# A nanobody interface with a DUF1801 protein

The target is a DUF1801 domain-containing protein from a Chloroflexota bacterium.

Target sequence: MADSAALEAGVNRLLEEHPPGLQAIERALRATIQAAFPSAIEQVDFGNKLIAFGHSMKIRGLLFAIIAHKEHVNLQLADGADLADPTGLIEGTGKRIRHVKIRSVEAASSPGVVALILAQLAARPAA

Starting nanobody, numbered sequentially rather than by an antibody scheme: QVQLQESGGGLVQPGGSLRLSCAASGRTSGTPLMGWFRQAPGKGREFVASIIWSWGSTDYTDSVKGRFTISRDNAKNTMYLQMNNLKPEDTATYYCARSTTPLAGRDPEEYDHWGQGTQVTVSS

None of these binders has been made or assayed, and all structures and binding effects are predictions.

## Around target Ile59 and Leu62

The first mutant combines Leu33→Ser in CDR1 with Thr58→Phe in CDR2, and computed binding goes up. Leu33 rests against target Ile59, whereas serine has no lasting contact; residue 58 only grazes Ile59 in either form. Elsewhere, binder Trp55 gains a hydrogen bond to the backbone of target Met57, and binder Glu110 a salt bridge to target Arg96, although binder Ala104 loses its backbone bond to that arginine. The contacts at the mutated sites do not explain the gain, and neither mutation can be credited alone. This mutant becomes the parent, the design on which further mutations are made.

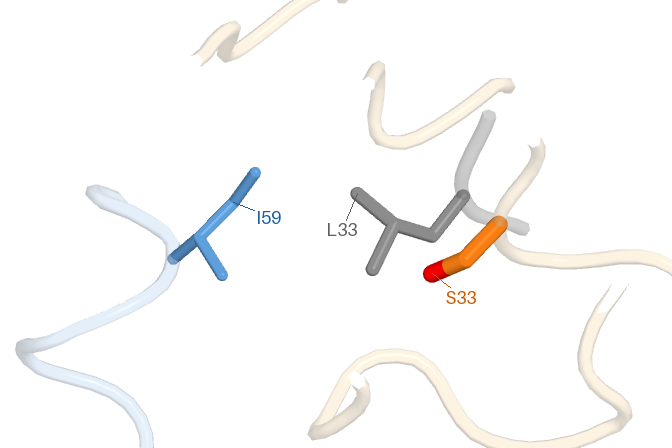
Leu33→Ser beside target Ile59, with the old side chain in gray, the new one in orange and the target in blue. In every panel, a dashed line is a polar contact in that particular model; some don't hold up in repeat predictions, and the text doesn't count them.

Pro32→Thr in CDR1, together with Leu103→Phe in CDR3, lowers predicted affinity. Threonine keeps the proline's contact with target Asn48 but loses Leu50. In the parent, Leu103 nestles among target Leu62, Leu63, Phe64, Gln76, Ala78 and Ile97. Phenylalanine retains Leu62, Phe64 and a backbone hydrogen bond to Arg96, but trades the rest for target Ala52 and Ala65. Binder Thr101 also loses its hydrogen bond to target Gln76. The rigid ring may fit this largely nonpolar pocket less well than branched leucine, though the CDR1 change could also contribute. The parent is kept.

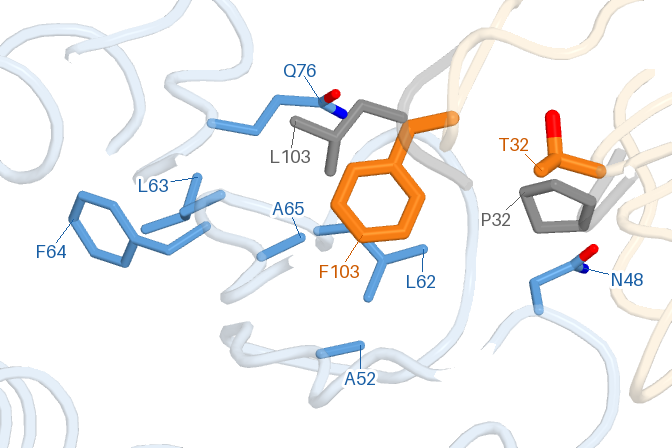
Leu103→Phe and Pro32→Thr, with target Asn48, Ala52, Leu62, Leu63, Phe64, Ala65 and Gln76.

The CDR2 pair Ile52→Val and Phe58→Tyr is predicted to destabilize the complex. Valine still lies against target Ile59, and tyrosine, like phenylalanine, hardly reaches it. Nearby, binder Trp55 loses its packing on target Asp45 and its hydrogen bond to the Met57 backbone, while binder Ser54 settles against Asp45. A shorter side chain at 52 or an added hydroxyl at 58 may shift how the loop sits. Neither is retained.

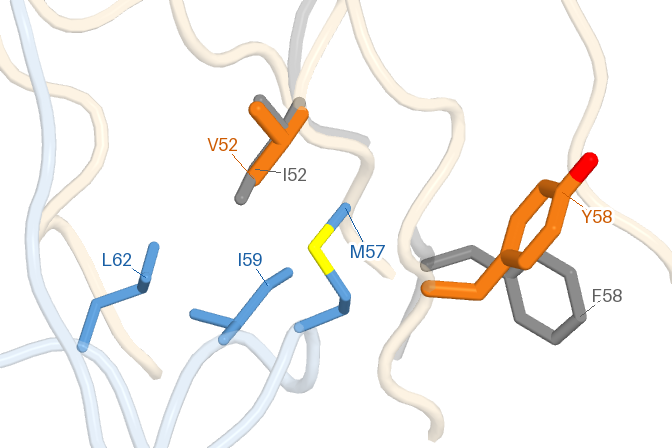
Ile52→Val and Phe58→Tyr near target Met57, Ile59 and Leu62.

## The contacts at target Met57, Arg96 and Asn48

With Ser57→Met in CDR2 and Ala104→Met in CDR3, computed binding goes down sharply. No reliable bound structure emerges, so only the parent's contacts can guide interpretation. There, binder Ser57 hydrogen-bonds to the backbone of target Met57, and Ala104 sits at the fringe of target Ile59, Arg96 and Ile97. Methionine lacks serine's hydroxyl and needs more room than either residue, making a lost bond or crowding plausible. Both mutations are dropped.

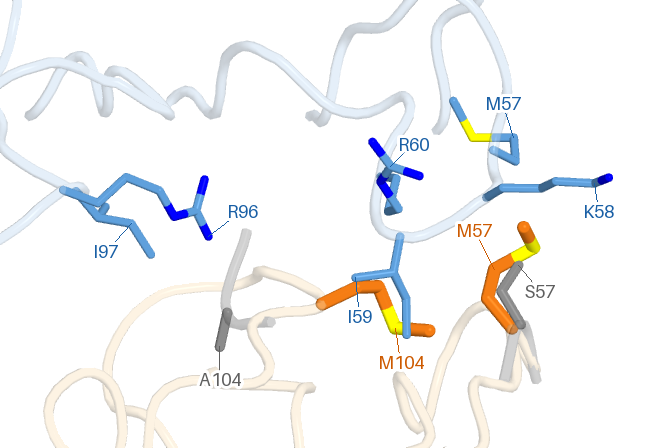
Ser57→Met and Ala104→Met laid onto the parent's pose, with target Met57 to Arg60, Arg96 and Ile97.

Leu103→Ala alone gives a far lower predicted affinity. The mutant cannot be placed on the target with confidence. Alanine's methyl group would leave empty much of the space that leucine fills between target Leu62, Phe64, Ala78 and Ile97. Because nothing else changes, this is good evidence that the modelled complex depends on the leucine side chain, probably through burial of its nonpolar surface. Leu103 stays.

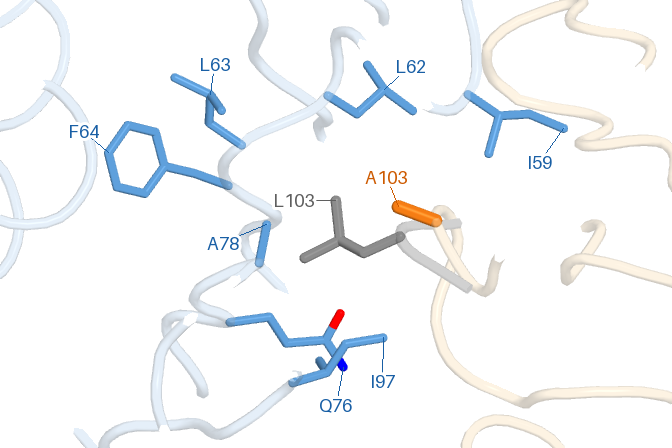
Leu103→Ala laid onto the parent's pose, among target Ile59, Leu62, Leu63, Phe64, Gln76, Ala78 and Ile97.

Pro32→Lys with Ser57→Lys is predicted to destabilize the complex greatly, and its binding geometry is uncertain. The parent's Pro32 lies against target Asn48 and Leu50, while Ser57 bonds to the target backbone. Lysine puts a long, flexible, charged chain in place of each compact residue. Either site may lack the room or the access to water that it needs, and the mutant is set aside.

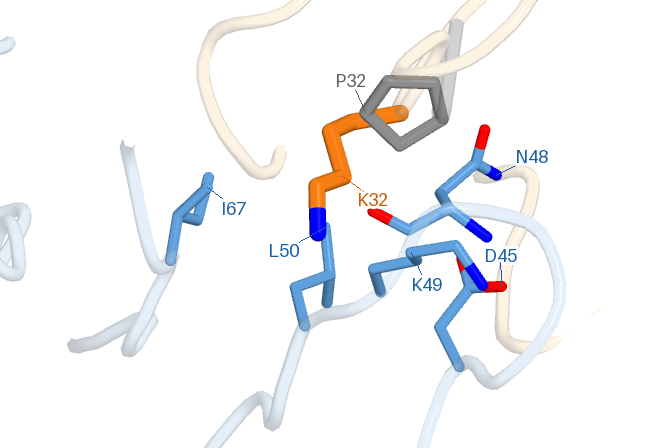
Pro32→Lys laid onto the parent's pose, near target Asp45, Asn48, Lys49, Leu50 and Ile67.

Computed binding falls steeply when Thr31→Ser in CDR1 accompanies Glu110→Thr in CDR3. The prediction settles on no dependable arrangement. In the parent, Thr31 bonds to target Asn48 through its backbone, which serine could in principle still do. Glu110 forms a salt bridge with target Arg96 and leans on Ile97, and a short, neutral threonine cannot supply that charge pair. This makes position 110 the likelier cause, although the two mutations are not separated. The parent stands.

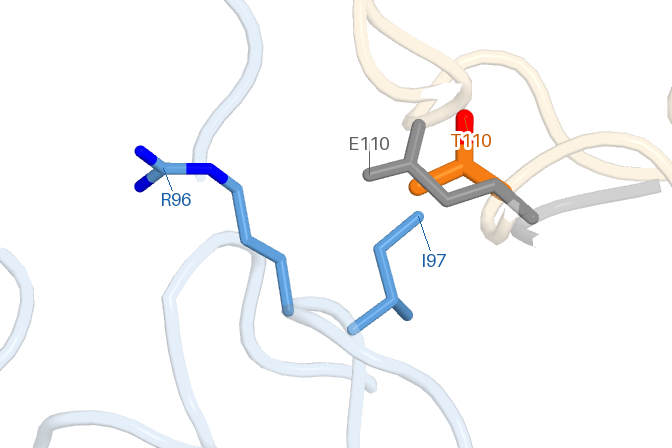
Glu110→Thr beside target Arg96 and Ile97.

## The strand surface around target Leu50 and Asp45

The single CDR3 mutation Pro102→Ile raises predicted affinity. Proline touches target Leu50 and Ala65; isoleucine keeps Leu50 and meets Leu62 in place of Ala65, with no contact changes elsewhere. A branched aliphatic chain seems well matched to these leucines, and removing the proline ring may also let the backbone relax. The Ile102 mutant is the new parent.

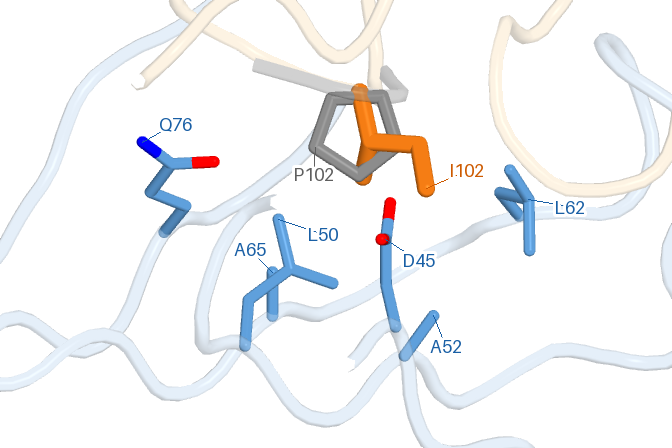
Pro102→Ile among target Asp45, Leu50, Ala52, Leu62, Ala65 and Gln76.

Predicted affinity is much lower for the CDR2 mutant Ile52→Phe, Trp55→Leu, whose placement on the target is unresolved. The parent's Trp55 spreads over target Gln43, Asp45 and Met57 and hydrogen-bonds to the Met57 backbone. A leucine side chain offers neither the broad indole face nor its hydrogen-bond donor. Phenylalanine at 52 might also crowd target Ile59, on which the isoleucine rests. Either change could account for the loss, and neither is carried forward.

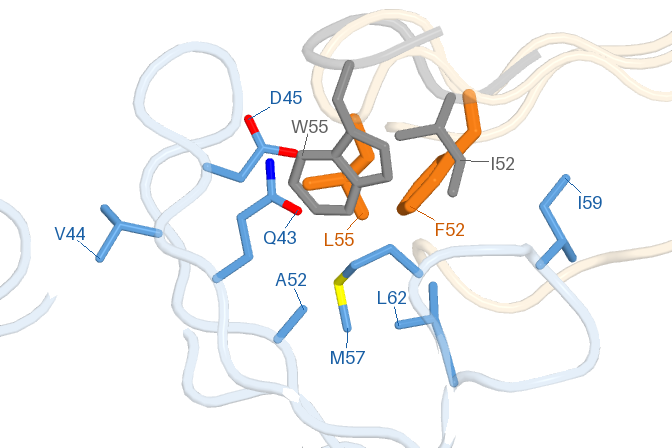
Trp55→Leu and Ile52→Phe, with target Gln43, Asp45, Met57, Ile59 and their neighbors.

Pro32→Phe and Ser57→Tyr together send computed binding far down, leaving no trustworthy model of the complex. Aromatic rings replace the small residues that meet target Asn48, Leu50 and the Met57 backbone, so crowding is a reasonable inference. Every larger residue tried at binder position 57 accompanies a large loss, but always alongside another mutation. The parent keeps Pro32 and Ser57.

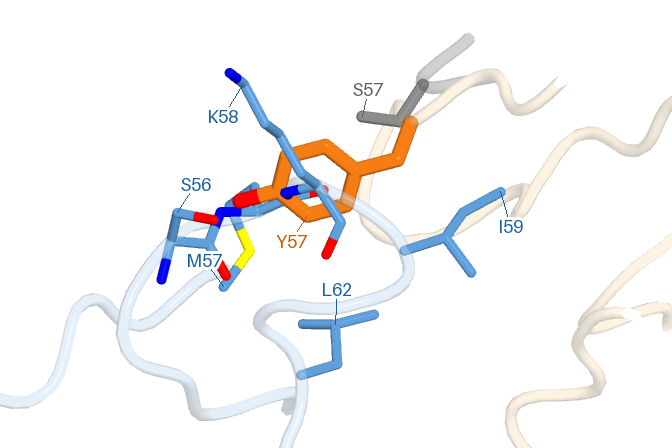
Ser57→Tyr laid onto the parent's pose, beside target Ser56, Met57, Lys58, Ile59 and Leu62.

## The base of CDR2 and the neighboring loops

Ser50→Asp, at the start of CDR2, is predicted to destabilize the complex severely. Serine only brushes target Ile59, whereas aspartate presses against it. A carboxylate beside a hydrocarbon side chain probably gives up water without finding a polar partner, so closer contact need not help. In CDR3, Glu109 loses contact with target Gly94 and the Lys95 backbone, and Glu110 loses its salt bridge to Arg96. New hydrogen bonds, from binder Phe58 to target Lys58 and from Glu110 to the Lys95 backbone, evidently do not compensate. The mutation is discarded.

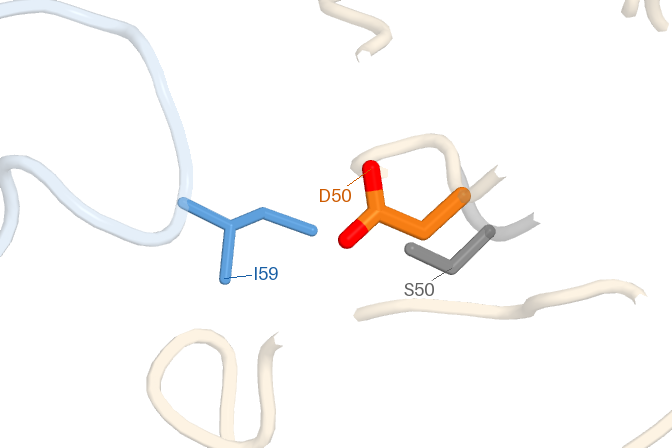
Ser50→Asp next to target Ile59.

For Gly30→Ser in CDR1 with Asp59→Ser in CDR2, predicted affinity is far lower, and no binding mode is well supported. The parent's Gly30 bonds to target Asn48 through its backbone, possibly in a conformation that a side chain would disfavor. Binder Asp59 makes a salt bridge to target Arg60, which neutral serine cannot reproduce. The loss could arise at either site, and the parent is unchanged.

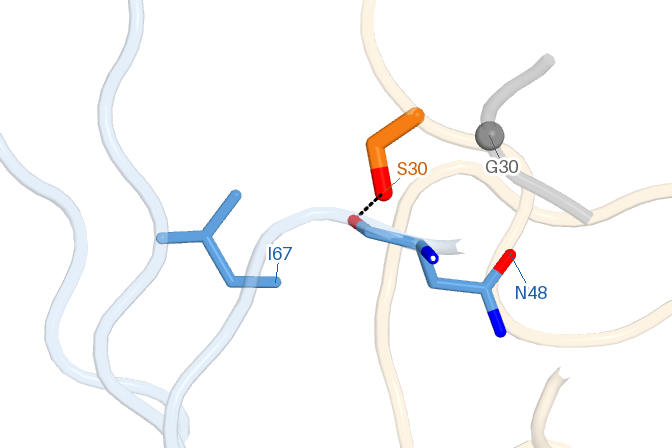
Gly30→Ser near target Asn48 and Ile67.

Ile102→Phe in CDR3 brings computed binding down drastically. The mutant's contacts cannot be assigned reliably, but the isoleucine it replaces lies against target Leu50 and Leu62. Proline, isoleucine and phenylalanine are all nonpolar, so their different outcomes point to size and shape: the site appears to welcome a branched chain but not a bulky, flat ring. Ile102 is retained.

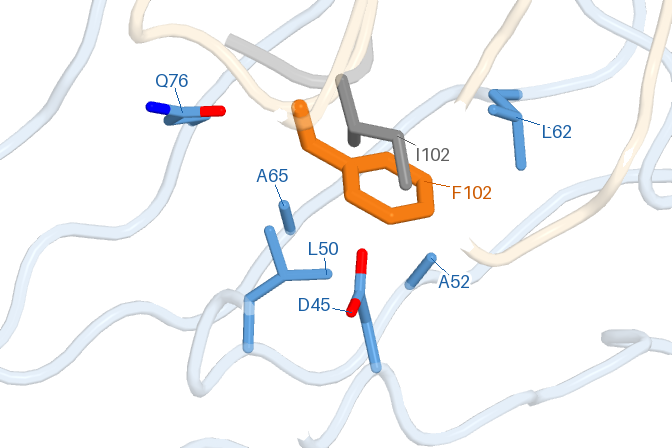
Ile102→Phe laid onto the parent's pose, among target Asp45, Leu50, Ala52, Leu62, Ala65 and Gln76.

Met34→Ser in CDR1 with Ser50→Val in CDR2 is predicted to stabilize the complex. Residue 34 has no persistent target contact before or after. Valine reaches target Ile59, as aspartate does, but offers a matching nonpolar surface. Binder Asp59 also closes on Ile59, and binder Ser29 gains a hydrogen bond to the backbone of target Gly47. Meanwhile, binder Ser54 exchanges its hydrogen bond to target Asp45 for packing, and Ile102 loses touch with target Leu62. Valine is the more obvious explanation, though an indirect effect of Ser34 cannot be excluded. Both pass into the new parent.

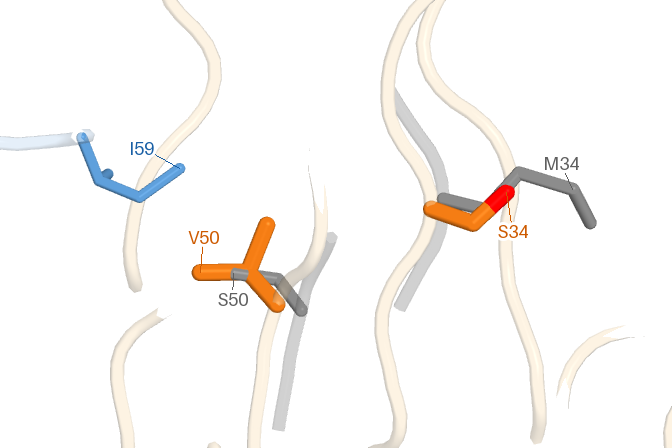
Ser50→Val and Met34→Ser, with target Ile59.

## The target loop at Lys95

The CDR3 mutations Thr101→Val and Glu109→Asp give lower predicted affinity. Valine preserves threonine's packing against target Ile97 but, lacking a hydroxyl, loses the hydrogen bond to Gln76. Glu109 lies along target Gly94 and Lys95 and bonds to the Lys95 backbone; the shorter aspartate replaces these contacts with a salt bridge to Lys95. That charge pair, and a new contact between binder Trp55 and target Leu62, apparently do not repay the combined losses. The parent is kept.

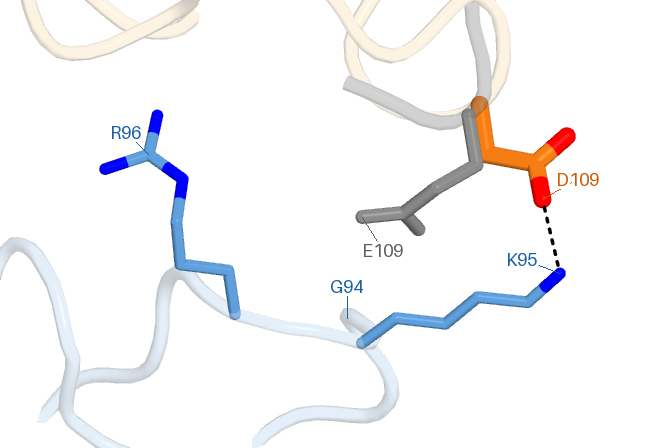
Glu109→Asp beside target Gly94, Lys95 and Arg96.

## The interface as a whole

The best design carries Leu33→Ser, Met34→Ser, Ser50→Val, Thr58→Phe and Pro102→Ile. Its predicted affinity is far higher than that of the starting nanobody, and its interface is modelled with confidence.

Final sequence: QVQLQESGGGLVQPGGSLRLSCAASGRTSGTPSSGWFRQAPGKGREFVAVIIWSWGSFDYTDSVKGRFTISRDNAKNTMYLQMNNLKPEDTATYYCARSTTILAGRDPEEYDHWGQGTQVTVSS

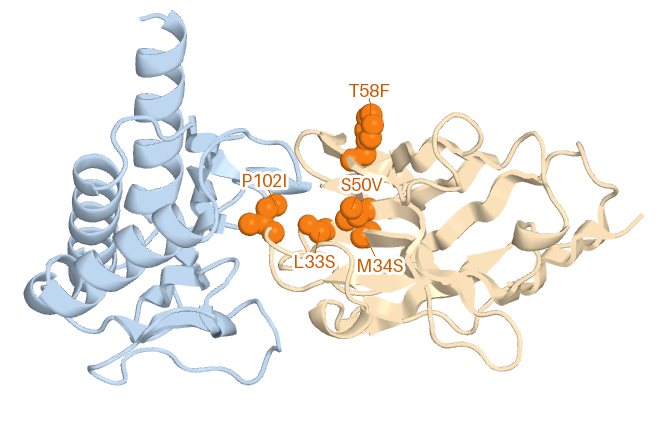
The final complex, with the target in pale blue, the binder in pale orange and the side chains that differ from the start as orange spheres.

The predictions favor branched aliphatic side chains on this target's nonpolar surfaces: binder Leu103 in the pocket lined by Leu62, Ala78 and Ile97, Ile102 against target Leu50, and Val50 and Ile52 against target Ile59. Single mutations support the choices at 102 and 103, while those of Val50 and Ile52 rest on paired changes.

Around this core, again on the evidence of paired changes, the predictions favor keeping compact Gly30 and Pro32 beside target Asn48, and broad Trp55 and small, polar Ser57 at target Met57. They also favor the Thr101 hydroxyl facing target Gln76, and the acidic Asp59, Glu109 and Glu110 facing target Arg60, Lys95 and Arg96, respectively.

The clearest things to avoid, as computed, are a negative charge at binder position 50, an aromatic ring at 102 and a truncated side chain at 103. With less certainty, the predictions also disfavor bulky residues at 32 and 57, and giving up established hydrogen bonds and packing for a new salt bridge.